# Design review: a minibinder against an NTF2-like protein

Target, an NTF2-like protein: MSDKQYPPVKQSTAQSDEEQKNVDVVKEYMRLAYSPKENKGRKTVEHLCHSDAYFIAPTTFPDCKSPQDYADSHSKVMAAVSDLHIDSYDVIFAKGGHVCLRYSASGSHVGEPHNGVEATGNKAAWHAAAIFEVQDGKIKGWIKEWDKLHMWKQLGWMKGDEYA

Starting binder, 72 residues: SKRIERIRENLAQIIKGYEQNKSDVSGDNAAEFEALLDELLRLLADPDATEEQIVAAFRRLFRRFMLITPNA

Modelled complex:
């Protein structure tokens, strides 16, 4: 069952030049991290990030501690979901050094096996909300909230309902 | 029962997935996962364990398993 589409939230045109630069840094990070062709792990994104940057998603990946770690981890997901991409930044804006976004991504399990599951051929679409912090033109950190179970069910990475 | 059979099948896949991700899992998170795995295995071997106990243990293990897999 596909997710119901939400209308885009109208974005303010009143962002400062600095706030727009912060949005642009976040978009470039996301483009690289979500590119199966370009994401070779942490080295791909480290130039956009402070060396001590944080990543927080304790309910879905507590061992991922930095945006650099996130790129490493996401490259492994994209080996399986090898056509993974961002469909849209449904809402994205900056307030000072924070960039808030809700984005939509999709892909299919047509690549490598994932956790012992051979390519299912299944398609998935999912959404996430995130808040990035940007300081001095580089990512200081970000937090992410999303429904990992919803993505896994669509991809066929779990069977039955005993896990719920 | 069919639920227990599905749990055994899912468990085999979870163990395979854990071995693939194990090098990326911190010691504390690995210990937590392994403790939950040991509990489920104990319950599966216990003739007095209820299906409800086994399902609950499986849910805890699976939720921890999701935490140790690569993040999208």
């Amino acid at each position: 069952m596909s997710d119901k589409q939400y209308p885009p939230v109208k974005q303010s045109t009143a962002q400062s030049d600095e706030e727009q630069k912060n949005v642009d840094v976040v978009k470039e990070y996301m483009r690289l991290a979500y590119s199966p062709k370009e994401n070779k792990g942490r080295k791909t994104v480290e130039h956009l990030c402070h060396s001590d940057a944080y990543f927080i998603a304790p309910t879905t990946f507590p061992d991922c501690k930095s945006p650099q770690d996130y790129a490493d981890s996401h490259s492994k997901v994209m080996a399986a979901v090898s056509d993974l991409h961002i469909d849209s930044y449904d809402v994205i804006f900056a307030k000072g050094g924070h960039v808030c976004l809700r984005y939509s991504a999709s892909g299919s399990h047509v690549g490598e096996p994932h956790n012992g599951v051979e390519a299912t051929g299944n398609k998935a679409a999912w959404h996430a909300a995130a808040i990035f912090e940007v300081q001095d033109g580089k990512i200081k950190g970000w937090i992410k909230e999303w429904d990992k179970l919803h993505m896994w069910k669509q991809l066929g990475w779990m069977k039955g309902d005993e896990y719920a | 029962s069919k639920r227990i059979e599905r749990i055994r099948e899912n468990l085999a896949q979870i163990i395979k997935g854990y071995e693939q991700n194990k090098s990326d899992v911190s010691g504390d998170n690995a210990a937590e996962f392994e403790a939950l795995l040991d509990e489920l295995l104990r319950l599966l071997a216990d003739p007095d364990a209820t299906e409800e106990q086994i399902v609950a243990a499986f849910r805890r293990l699976f939720r921890r398993f999701m935490l140790i897999t690569p993040n999208a």

The binder meets the target mainly through helix 1, helix 3 and its C-terminal tail. Helix 3 lays hydrophobic side chains against the target's Leu149, Trp152, Met158 and Tyr163. Helix 1 runs from the target's acidic end, around Glu162, to its loop at Asn115 and Gly116. The binder's tail reaches toward target residues Phe61, Trp146 and Lys148.

Every structure and effect on binding described here is computed, and none comes from a laboratory measurement. Each mutant is made from the working design, meaning the best one so far, and is compared with it.

## Helix 3 and the contacts with the target's loops

With isoleucine in place of the binder's Phe65, the target is predicted to be engaged less well than by the starting design. Phe65 rests against the target's Asn115 and Trp152, whereas the mutant cannot be placed reliably. A flat ring probably fits between these neighbours better than a branched aliphatic group does.

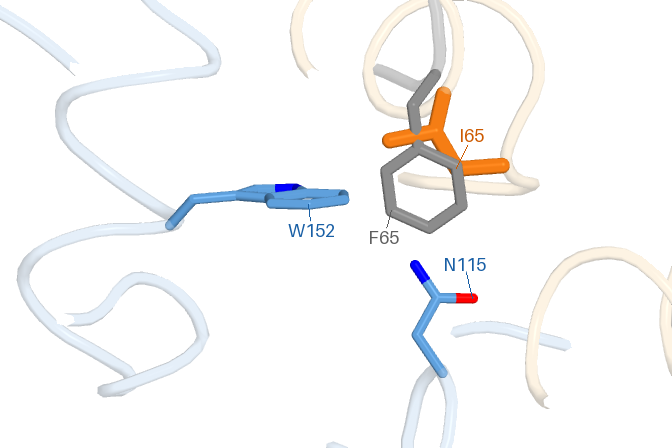
Isoleucine (orange) in place of binder Phe65 (gray), with target Asn115 and Trp152 in blue. Dashes in these pictures mark polar contacts in a single prediction; the description keeps to bonds found in a majority of the models.

When it comes to isoleucine in place of the binder's Ser26, predicted binding gets worse. This loop serine hydrogen-bonds to the target's Asp63 through both backbone and side chain. No dependable complex emerges for the mutant, but loss of the hydroxyl facing that carboxylate is a plausible cause. Serine stays.

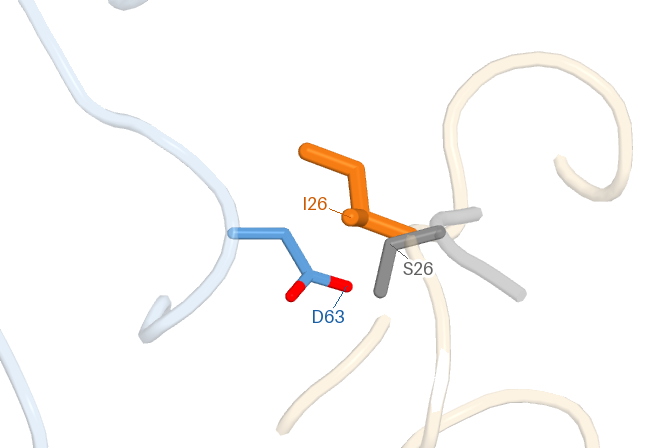
Isoleucine in place of binder Ser26, with target Asp63.

The verdict on tyrosine in place of the binder's Gly17 is weaker predicted binding. The glycine, in helix 1, only grazes the target's Asn115. The mutant's position is uncertain, so it is only an inference that the helix passes too close to that loop to accept a ring comfortably.

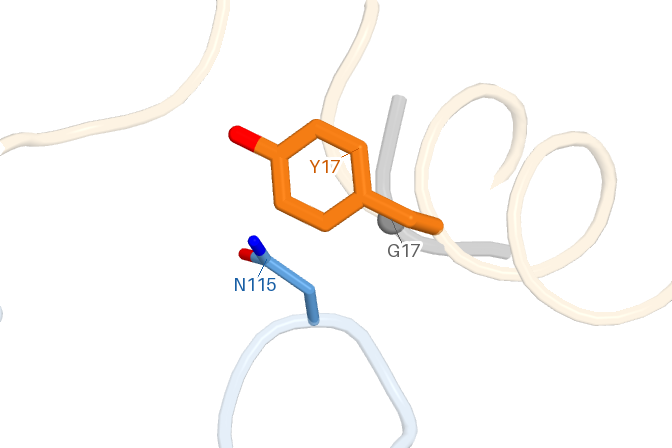
Tyrosine in place of binder Gly17, with target Asn115.

Set against the working design, the mutant with tyrosine in place of Met66 is predicted to bind more weakly. This helix 3 methionine nestles among the target's Lys148, Leu149 and Trp152, and its backbone hydrogen-bonds to Lys148. Tyrosine yields no trustworthy arrangement, perhaps because a rigid ring cannot follow the surface as a flexible thioether chain can.

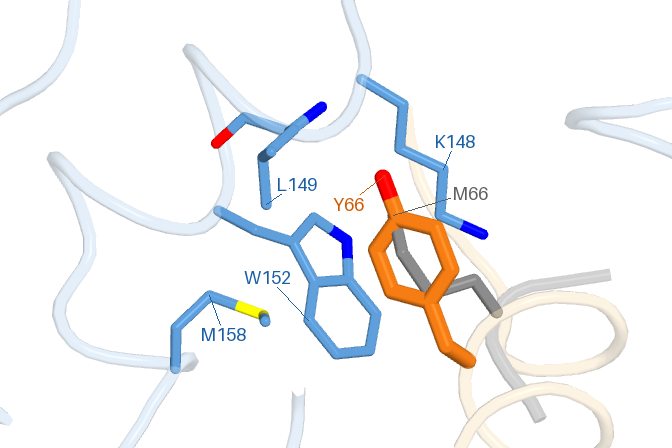
Tyrosine in place of binder Met66, with target Lys148, Leu149, Trp152 and Met158.

## The target's acidic end and the edges of the site

The modelling suggests that leucine in place of the binder's Phe58 leaves recognition of the target about the same. The phenylalanine, in helix 3, lies against the target's Glu162 and Tyr163. Leucine hardly reaches Glu162, but the binder's Val55 now leans on that residue, which may compensate. With no clear gain, Phe58 is kept.

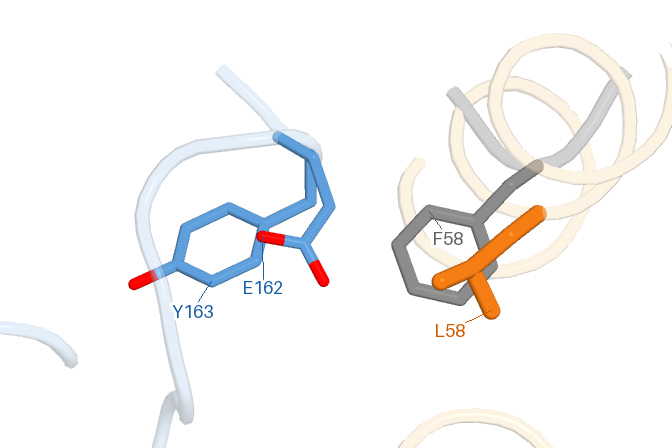
Leucine in place of binder Phe58, with target Glu162 and Tyr163.

Glutamate in place of the binder's Arg3, together with arginine in place of its Lys16, is predicted to weaken binding. Both sit in helix 1, where Arg3 brushes the target's Glu162 and Lys16 lies on its Gly116. A new negative charge near the acidic end could be repelled, but the mutant has no reliable placement and neither change is tested alone.

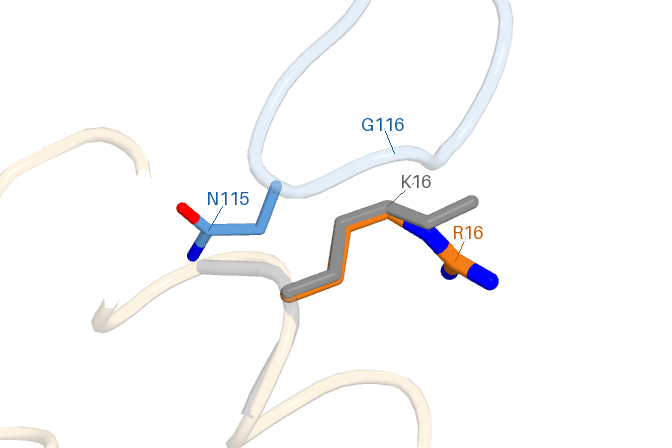
Arginine in place of binder Lys16, with target Asn115 and Gly116.

With glutamate in place of the binder's Arg59, modelled engagement of the target is far worse. From helix 3, the arginine hydrogen-bonds to the backbone of the target's Glu162 and Ala164 and lies along Tyr163 and Ala164. The mutant finds no convincing fit. Glutamate cannot donate those bonds and brings negative charge to an acidic region, which likely explains the loss.

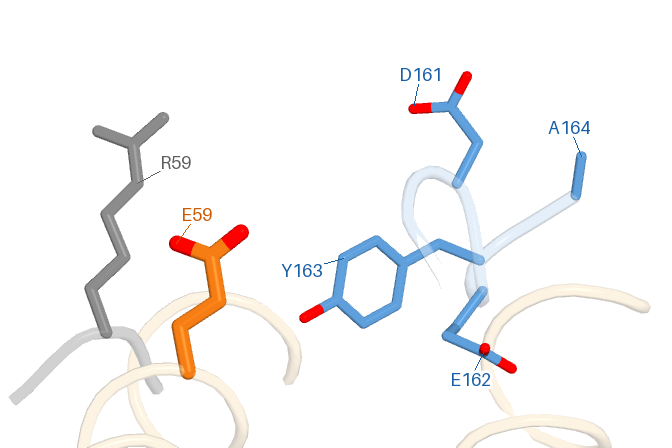
Glutamate in place of binder Arg59, with target Asp161, Glu162, Tyr163 and Ala164.

When it comes to glycine in place of the binder's Asn29 plus leucine in place of its Val55, predicted binding gets better. Position 29, in helix 2, gives up its hydrogen bond to the target's Asp63 and keeps no lasting contact. In helix 3, the longer Leu55 settles against the target's Glu162, which valine only skimmed. The binder's Arg3 also comes to rest on Glu162, while its Asn10 meets the target's Met158 and bonds to the backbone of Lys159. Closer packing at this end may be responsible, though credit cannot be assigned to either change. Both enter the working design.

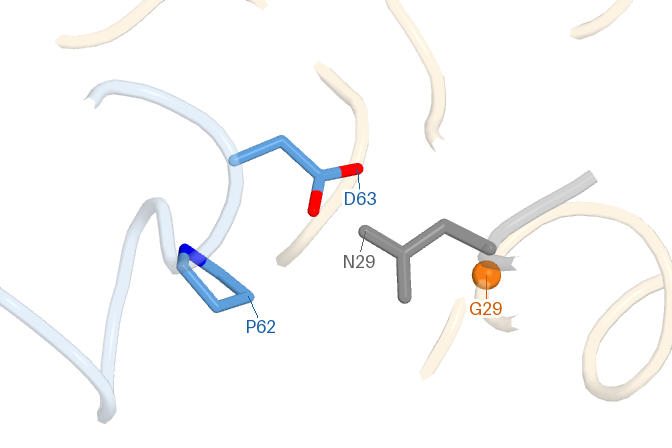
Glycine in place of binder Asn29, with target Pro62 and Asp63.

## The middle of helix 1 and the approach to the tail

The verdict on alanine in place of the binder's Gly17 is much weaker predicted binding. Glycine makes only glancing contact with the target's Asn115, yet adding a methyl group leaves the complex unresolved. Alanine normally favors a helix, so a lack of room beside the target's loop is the likelier explanation.

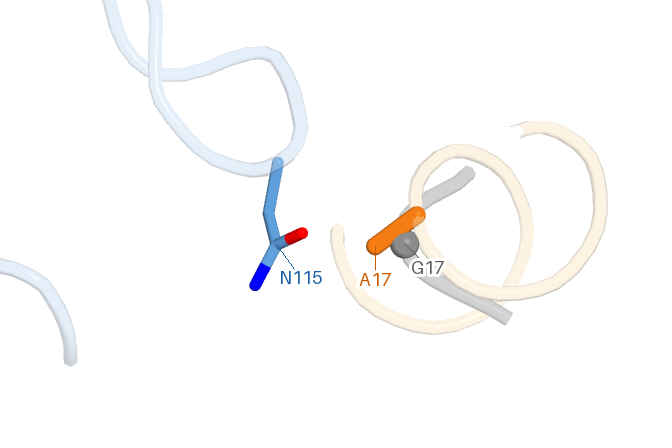
Alanine in place of binder Gly17, with target Asn115.

Compared with the working design, the mutant with methionine in place of Leu67 is expected to bind more weakly. At the end of helix 3, leucine covers the target's Thr59, Thr60 and Pro62, while methionine keeps only Pro62. The binder's Phe65 also leaves the target's Asn115. New hydrogen bonds, from binder Gln20 to the target's Gly116 backbone and from the binder's Pro70 backbone to target Lys148, apparently do not compensate. Leucine's branched shape seems to suit this patch better.

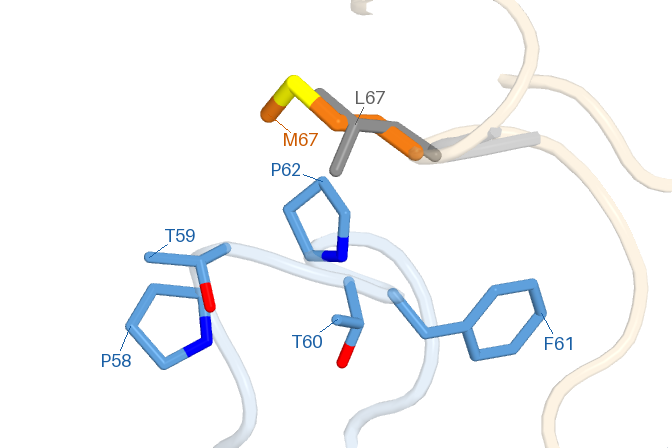
Methionine in place of binder Leu67, with target residues Pro58 through Pro62.

The modelling suggests that aspartate in place of the binder's Ser26, combined with proline in place of its Met66, severely hinders recognition. In the working design, the Ser26 backbone bonds to the target's Asp63, and Met66 holds the target's Lys148, Leu149 and Trp152. The mutant gives no credible complex. Aspartate could repel Asp63, and proline could distort helix 3 while removing methionine's packing. Either or both may be at fault.

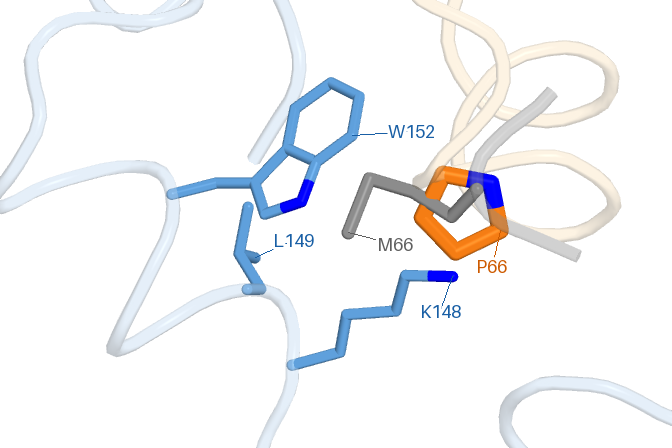
Proline in place of binder Met66, laid onto the earlier design's pose, with target Lys148, Leu149 and Trp152.

Tryptophan in place of the binder's Leu55, with arginine in place of its Pro70, is predicted to weaken binding greatly. Leu55 sits against the target's Glu162 and Pro70 against its Lys76, while the mutant's contacts cannot be read with confidence. Tryptophan may be too bulky, and arginine may loosen the tail while setting a positive charge beside a lysine. The two effects cannot be separated.

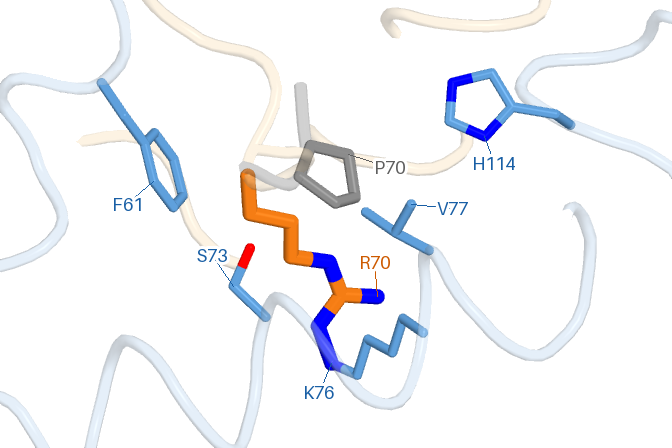
Arginine in place of binder Pro70, with target Phe61, Ser73, Lys76, Val77 and His114.

## Between the target's Asn115 and Tyr163

With arginine in place of the binder's Asn10, the target is predicted to be engaged better than by the working design. The helix 1 asparagine touches the target's Met158 and bonds to its Lys159 backbone. Arginine instead hydrogen-bonds to the backbones of target Asn115 and Trp157 and the side chains of Asn115 and Tyr163, and it lies against Tyr163. Its length and multiple donors appear to let it bridge separate loops.

Nearby, the binder's Arg3 and Arg6 gain salt bridges to the target's Asp161, and its Gln13 meets target Gly116. Some contacts are lost: binder Ile14 with target Met158, binder Asn21 with target Asn115, and the bond from binder Arg59 to the target's Ala164 backbone. Arg10 is carried forward.

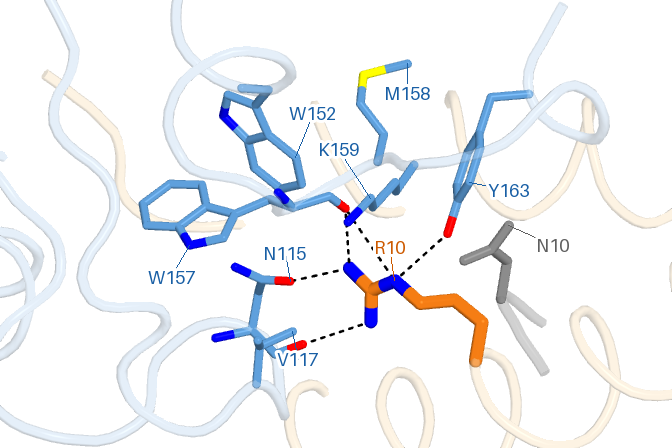
Arginine in place of binder Asn10, with target residues including Asn115, Trp157, Met158, Lys159 and Tyr163.

As for tyrosine in place of Gly17 in this updated binder, predicted binding gets far worse. Here the ring does lie against the target's Asn115 and Gly116, which glycine scarcely touches. However, the binder's Arg3 and Arg6 lose their salt bridges to target Asp161, and Arg3 leaves target Glu162. Making room for the ring may shift helix 1, so that a local contact costs more distant ones.

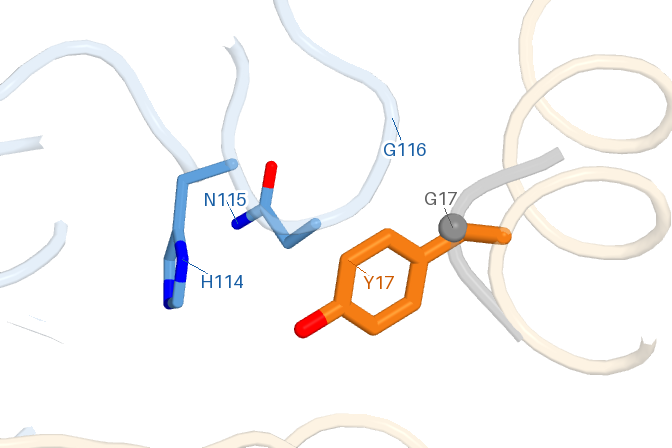
Tyrosine in place of binder Gly17, with target His114, Asn115 and Gly116.

The verdict on isoleucine in place of the binder's Arg10, paired with tryptophan in place of its Phe58, is a large drop in predicted binding. No reliable bound structure results. Isoleucine cannot reproduce arginine's hydrogen bonds to the target's Asn115, Trp157 and Tyr163, and tryptophan may crowd the target's Glu162 and Tyr163, where phenylalanine fits. The share due to each change is unknown.

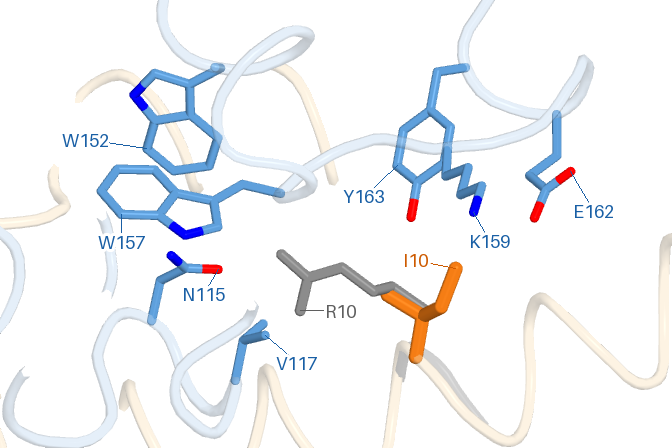
Isoleucine in place of binder Arg10, laid onto the earlier design's pose, with target residues including Asn115, Trp157 and Tyr163.

## The tail beside the target's Lys148

Against the working design, the mutant with aspartate in place of Asn71 is predicted to bind more tightly. By this stage, the tail asparagine rests on the target's Phe61 and Lys148, hydrogen-bonds to Trp152, and bonds through its backbone to Ser73. Aspartate keeps all of these, adding a salt bridge to Lys148 and contact with target Trp146. The binder's Pro70 gains contact with target Ser73, while its Ala72 lets go of target His74 and Leu84. The likely benefit is a complementary charge delivered with almost no change in shape. Asp71 is kept.

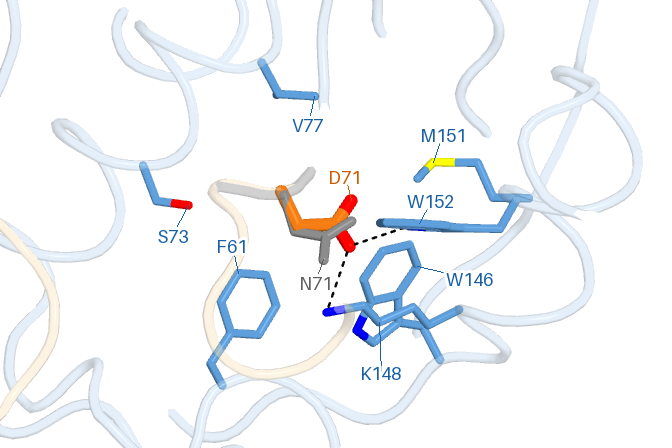
Aspartate in place of binder Asn71, with target residues including Phe61, Ser73, Trp146, Lys148 and Trp152.

## The whole interface

The best design overall carries Arg10, Gly29, Leu55 and Asp71. It is predicted to bind far better than the starting binder, and its interface is modelled with confidence.

Final binder: SKRIERIRERLAQIIKGYEQNKSDVSGDGAAEFEALLDELLRLLADPDATEEQILAAFRRLFRRFMLITPDA

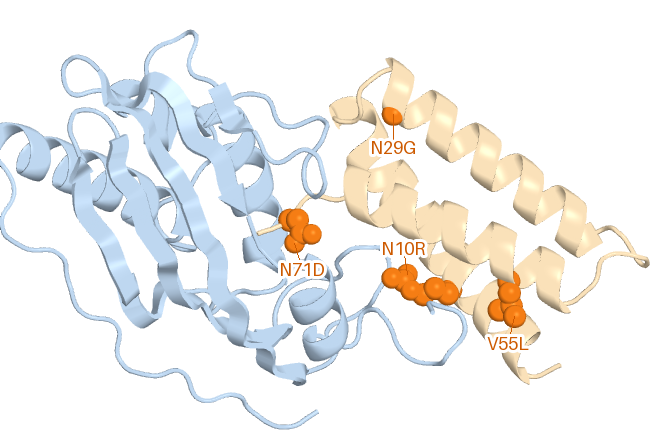
The final complex, with the target pale blue, the binder pale orange and the side chains that differ from the start as orange spheres.

The predictions favor a hydrophobic face on helix 3. The binder's Phe62 and Met66 cover the target's Trp152 and Met158, its Phe65 meets target Asn115, and its Leu67 lies on target Thr60 and Pro62. Shape seems to matter here, since isoleucine at 65, tyrosine at 66 and methionine at 67 all fare worse. Binder position 58 accepts phenylalanine or leucine, while Leu55 is supported only together with Gly29.

Around that face, the predictions favor complementary polar groups: binder arginines at 3, 6 and 59 along the target's acidic end, arginine at 10 to bridge target Asn115 and Tyr163, and aspartate at 71 opposite target Lys148. The binder is best left with serine at 26 and glycine at 17. The clearest things to avoid are added bulk at 17, even a methyl group, and an acid at 59. Acids at 3 or 26, proline at 66, tryptophan at 55 or 58, isoleucine at 10 and arginine at 16 or 70 also warrant caution, although each is seen only alongside another change.